Student: The target is a VOC domain-containing protein from Sphingomonadales.

Target sequence: MIGTKLAGGMVQNGHLVEDLDEAMHHFSTTLGAGPFFVLPPRRFVELFHDGEPASESMIAEVAMGQLGPVQIELIVPAAGPSTYRRFLDHGGYGLHHFGYLTDDYDAVRADAIARGLRPATEGRSQATRVCYLEDPEHPDQPVLELIENCQTIADTFAMVAGAHAGWDGTDPVRYL

Starting binder: MKENPYSSIEVLAMMFRAVRLVRKKPGKKGTEKIREKARELYYELMYDGGNPDDLAEILKEIIEYLRSN

Predicted starting complex, target first:
Amino acid sequence: MIGTKLAGGMVQNGHLVEDLDEAMHHFSTTLGAGPFFVLPPRRFVELFHDGEPASESMIAEVAMGQLGPVQIELIVPAAGPSTYRRFLDHGGYGLHHFGYLTDDYDAVRADAIARGLRPATEGRSQATRVCYLEDPEHPDQPVLELIENCQTIADTFAMVAGAHAGWDGTDPVRYL
Amino acid sequence: MKENPYSSIEVLAMMFRAVRLVRKKPGKKGTEKIREKARELYYELMYDGGNPDDLAEILKEIIEYLRSN
């Protein structure tokens, strides 16, 4: 059972947005998420979409901010083919994926595929791997993002969550 | 001087601090290259296996420069 194999559980809701600053403002001032950390987009050594080599970047802009127990990831997609572009084509902007950290990446990915999920966009860096797993029977539902856990990703997520604990609303957007 | 190894959290905090200092100095010569450097160090930390201690030393020099100028 994929859900029972995930170490650390669901950690992130990924949202596709048109304007990053407007989205950060909405989530921080209206919903109390934050502070938001604007990060350089992910860089991959290899990226594949539908089994074909893809652009090294699928993200134009990205920010992360905590909302209670869940990280909110806000993504402005890059133009090239990706799971993000497929989602926009079907339903526009909105909640795109549930993100999971796992210490059992290969086993969890294999179980998801055995259950009918399709690895649509996937990539690796020197430190970690990521796979977006789509359900072809439910293309309008959020995608599963499987993230191979590593210390730098765990630390980044801890920084975002730690900044939210006891936060007084000041300095709501932090840029890198 | 820190005697124990730096964590990735500490190095990330230094990166955000450096960029915050740059943003307080709009139009100052050389600040754009410092922003570019901070992002390069981020990629080394997150995706290229960069050593946190080595990155922290570079960031300390950047922060000292920004606070002095």

All structures and effects here come from computational prediction, and none has been confirmed by experiment.

The first round changes F to I at position 16 and Y to T at position 47. Is binding tighter or looser?

Tutor: Far looser, as predicted, with no reliable pose. In the parent sequence, F16 on the first helix nestles among target F37, L39, M159, R174, Y175 and L176, while Y47 on the second lies against target R42 and S125. Losing both rings probably costs packing, though their shares can't be separated.

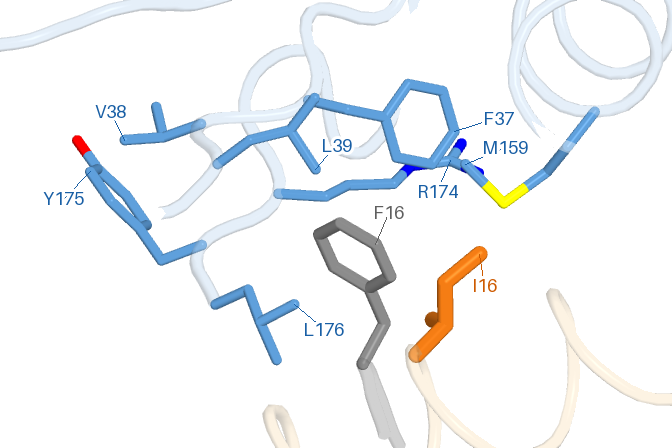
F to I at position 16, overlaid on the parent's pose near target F37, M159 and Y175, with the old side chain gray, the new orange and target residues blue. These views use one predicted model apiece and draw its polar contacts as dashes; some don't hold up in repeat predictions, and the text doesn't count them.

Student: Does M to V at position 46 preserve, improve or reduce binding?

Tutor: It is predicted to preserve it, so the parent stays. M46, on the second helix, packs against target T152, whereas the shorter valine hydrogen bonds to it through its own backbone. Methionine's reach seems dispensable.

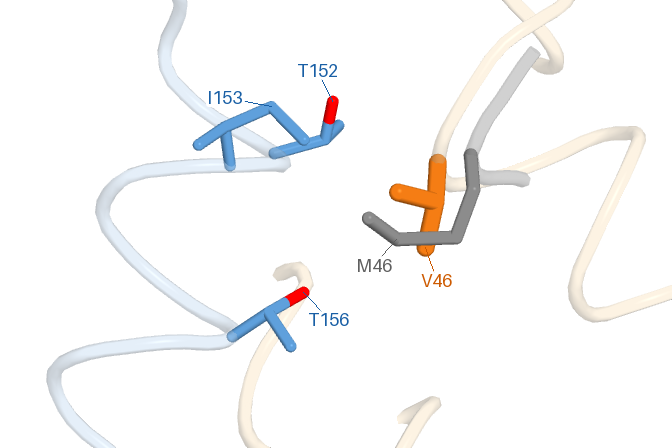
M to V at position 46, beside target T152, I153 and T156.

Student: Would R to L at position 39 with Y to G at position 47 give a better binder?

Tutor: No, a worse one in the prediction. On the second helix, leucine keeps arginine's contact with target P40 but loses its packing and hydrogen bond with target L176. Glycine makes a backbone hydrogen bond with target Q126, but has no side chain to cover R42 and S125. Either loss could matter.

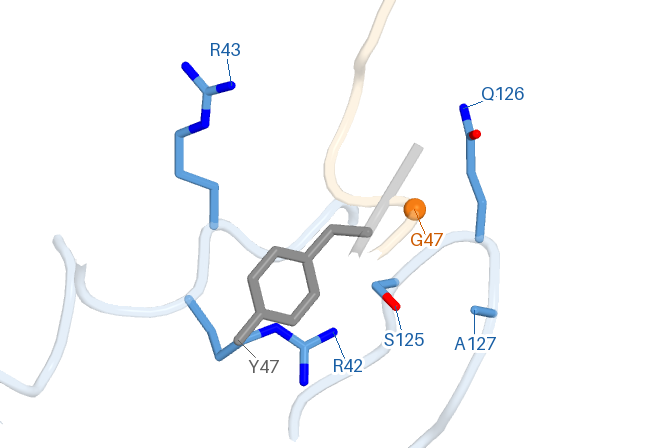
Y to G at position 47, near target R42, S125 and Q126.

Student: Do L to Y at position 12 and R to I at position 23 damage the interface?

Tutor: Yes, predicted binding suffers badly, and no dependable pose emerges. On the parent's first helix, L12 fits against target T156 and M159, and R23 against target Y175. Tyrosine may be too bulky, or isoleucine too short.

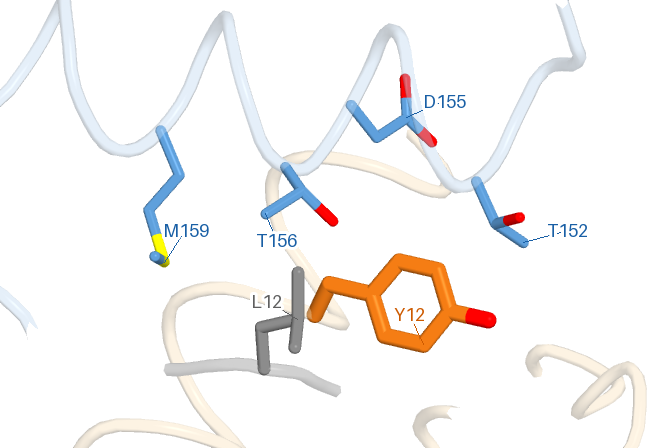
L to Y at position 12, overlaid on the parent's pose near target T156 and M159.

Student: Might A to E at position 13 bind more poorly?

Tutor: No, it is expected to bind better, and it becomes the parent sequence. Alanine, on the first helix, has no consistent target contact, while glutamate reaches target M159. Its methylene groups probably supply the packing, since methionine offers no charge to pair with.

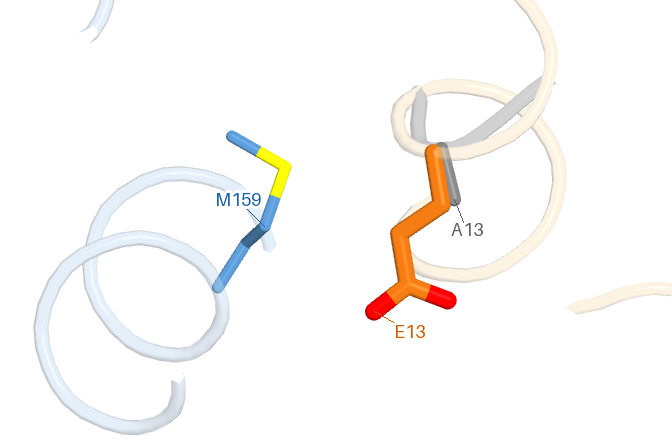
A to E at position 13, beside target M159.

Student: With I to L at position 9 and I to A at position 63, is the hold tighter or looser?

Tutor: Much looser, in the prediction. I9, on the first helix, touches target D155 and M159, and leucine keeps only M159. Position 63, on the third helix, has no regular target contact either way, so any effect there is presumably through the binder's fold.

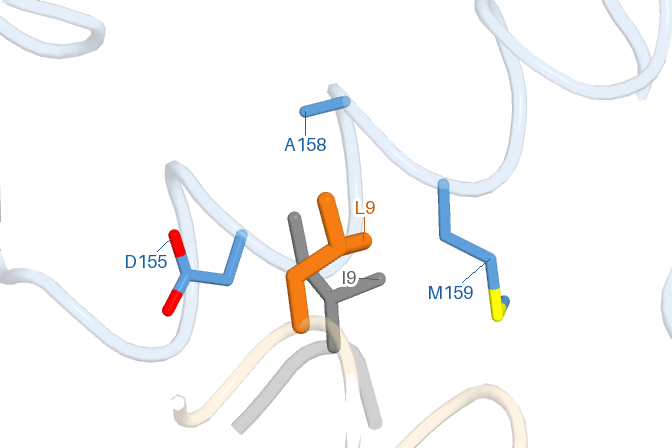
I to L at position 9, near target D155, A158 and M159.

Student: What happens to binding with I to L at position 9 and D to E at position 48?

Tutor: Predicted binding is preserved, and the parent stays. Leucine trades target M159 for A158 and adds a backbone hydrogen bond to D155. In the binder's loop, D48 forms a salt bridge with target R43, whereas glutamate only grazes target Q126, so that bridge appears nonessential.

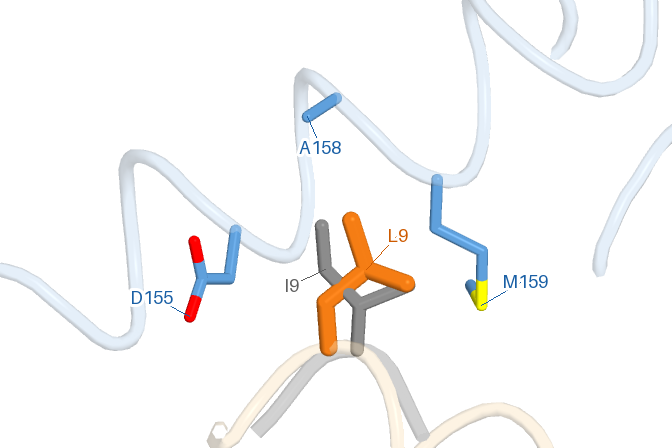
I to L at position 9, alongside target D155, A158 and M159.

Student: Would I get a better binder from I to L at position 9 with R to V at position 39?

Tutor: No, the prediction is a worse one. Leucine keeps target D155 and M159. Valine still touches target P40 and L176, but cannot make arginine's hydrogen bond to the L176 backbone. The pairing leaves the cause open.

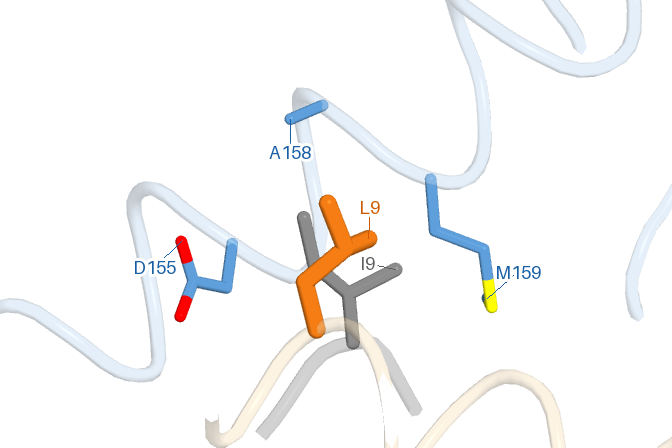
I to L at position 9, with target D155, A158 and M159 drawn.

Student: Does I to L at position 9 harm the interface on its own?

Tutor: Yes, predicted binding suffers greatly. Leucine retains both of isoleucine's partners and gains a backbone hydrogen bond to target D155, but binder L12, M15 and V19 lose target M159, L176 and Y175, respectively. Different branching may shift the helix, although the contacts don't explain why the pairing with E48 escapes the penalty.

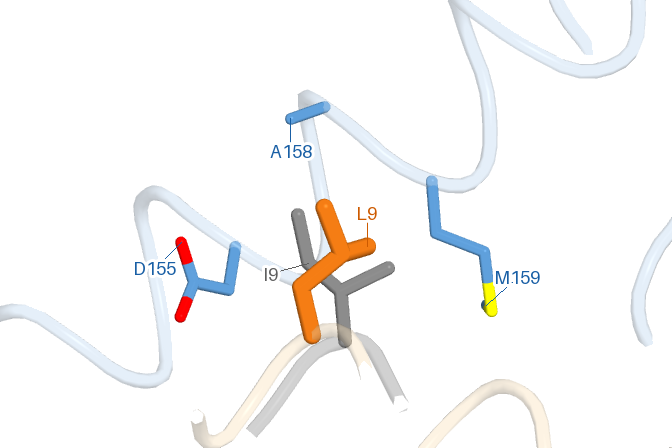
I to L at position 9, facing target D155, A158 and M159.

Student: Should I expect poorer binding from L to M at position 45 with Y to I at position 47?

Tutor: Yes, poorer binding is expected. Position 45, on the second helix, only brushes target T152 with either residue. Isoleucine makes backbone hydrogen bonds with target S125 and A127 but loses tyrosine's packing against R42 and S125. The ring may matter more, though this pair doesn't isolate it.

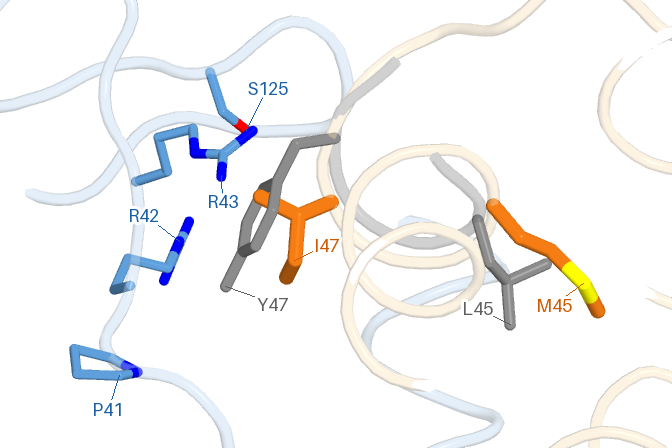
Y to I at position 47 and L to M at position 45, with target P41, R42, R43 and S125.

Student: Do R to V at position 39 and M to V at position 46 tighten or loosen binding?

Tutor: They are predicted to tighten it, and both join E13 in the parent sequence. V39 keeps target P40 but gives up L176, and V46 swaps packing on target T152 for a backbone hydrogen bond. Binder Y43 gains packing on target P41, and binder Y47 gains target I153 and a backbone hydrogen bond with A127. The smaller side chains may let the second helix settle closer, but neither earns the credit alone.

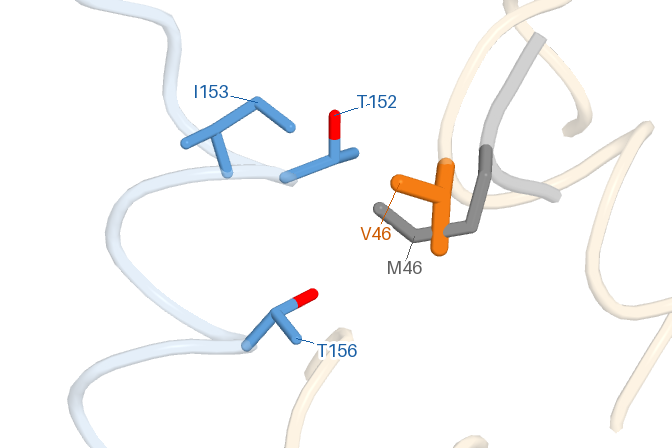
M to V at position 46, near target T152, I153 and T156.

Student: Is binding preserved, improved or reduced by D to E at position 48 alone?

Tutor: Preserved, as modelled, so D48 stays. In this parent, either acid only skims target Q126, so the extra length seems to offer little.

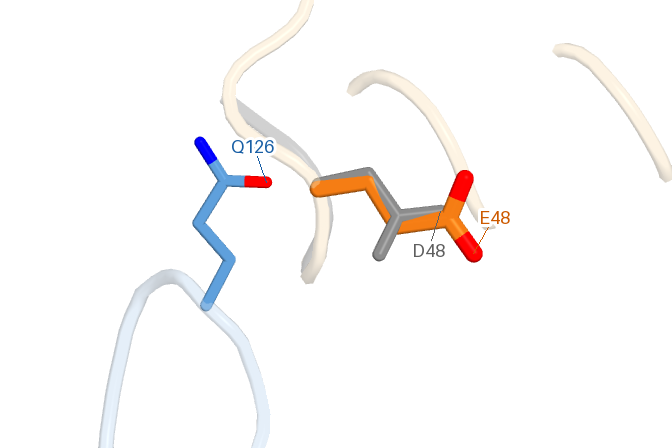
D to E at position 48, beside target Q126.

Student: Would F to A at position 16 with R to K at position 20 make a better binder?

Tutor: No, a far worse one by prediction. Alanine leaves phenylalanine's broad, largely hydrophobic site nearly empty, just grazing target Y175 and L176. Lysine, one turn along, keeps arginine's salt bridge with target D171. That points toward the missing ring, without proving it.

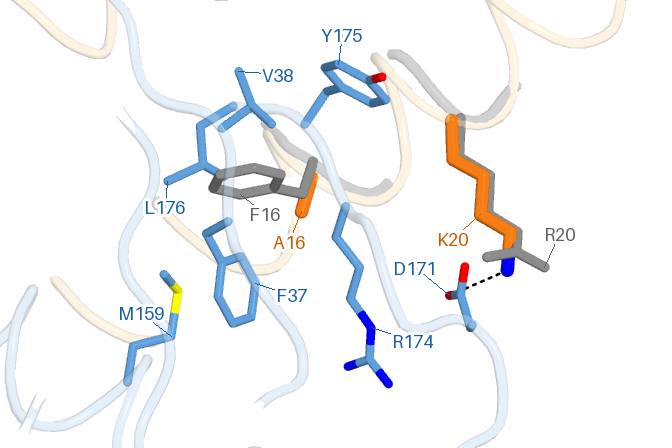
F to A at position 16 and R to K at position 20, near target F37, D171, Y175 and L176.

Student: Do V to Q at position 19 and K to Q at position 24 damage the interface?

Tutor: No, binding is expected to hold, and the parent stays. On the first helix, V19 touches target Y175 and L176, and Q19 keeps only L176. Position 24 has no lasting contact either way. Binder R20 loses its salt bridge with target D171, which suggests that bridge is expendable here.

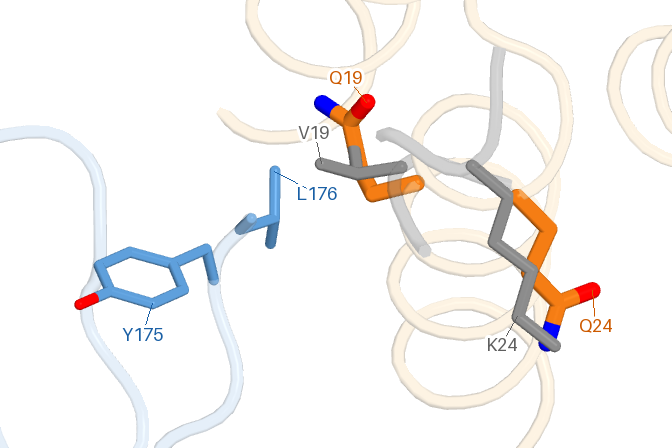
V to Q at position 19 and K to Q at position 24, with target Y175 and L176.

Student: Might L to Q at position 12 with R to Y at position 23 bind more poorly?

Tutor: Yes, far poorer binding is expected, with no trustworthy pose. Glutamine would bring a polar group to leucine's spot against target T156 and M159, and tyrosine may not lie along target Y175 as flexible arginine does. Either could be responsible.

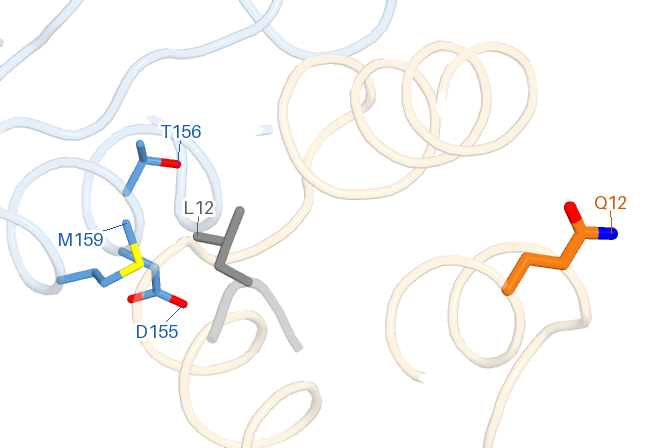
L to Q at position 12, overlaid on the parent's pose near target D155, T156 and M159.

Student: Is binding tighter or looser with V to N at position 19 and I to A at position 63?

Tutor: Much looser, in the prediction. Asparagine keeps target L176 and replaces packing on Y175 with a hydrogen bond to its backbone, while position 63 stays out of steady contact. Since Q19 is tolerated, polarity alone is an unlikely cause. Asparagine's weak helix preference or a loosened binder core could be.

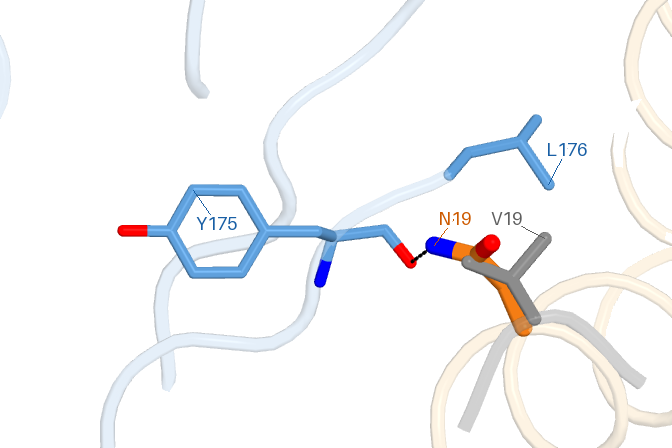
V to N at position 19, beside target Y175 and L176.

Student: Which design is best overall, and what does this target want?

Tutor: The best carries E13, V39 and V46, and is predicted to bind better than the start, with a confident interface.

Final binder: MKENPYSSIEVLEMMFRAVRLVRKKPGKKGTEKIREKAVELYYELVYDGGNPDDLAEILKEIIEYLRSN

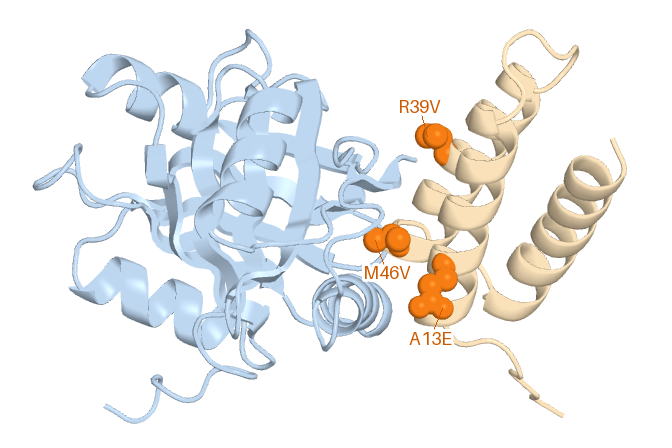
The final complex, with the target pale blue, the binder pale orange and side chains that differ from the start as orange spheres.

On the binder's first helix, the predictions favor aromatic F16 in the site around target F37, L39 and Y175, with branched, hydrophobic I9 and L12 and the longer E13 gathered at target M159. Binder R23 rests on target Y175, and S8 hydrogen bonds to target D155, though S8 is never varied.

On the second helix, they favor small valines together at 39 and 46, and a tyrosine at 47 against target R42, S125 and I153. Binder Y42 and Y43, also never varied, cover the target loop around P40. The salt bridges from binder positions 20 and 48 appear less important than packing.

The predictions argue against leucine at 9 and, less surely because those changes come in pairs, against shrinking F16, Y47 or I63, replacing L12 or R23, or placing asparagine at 19.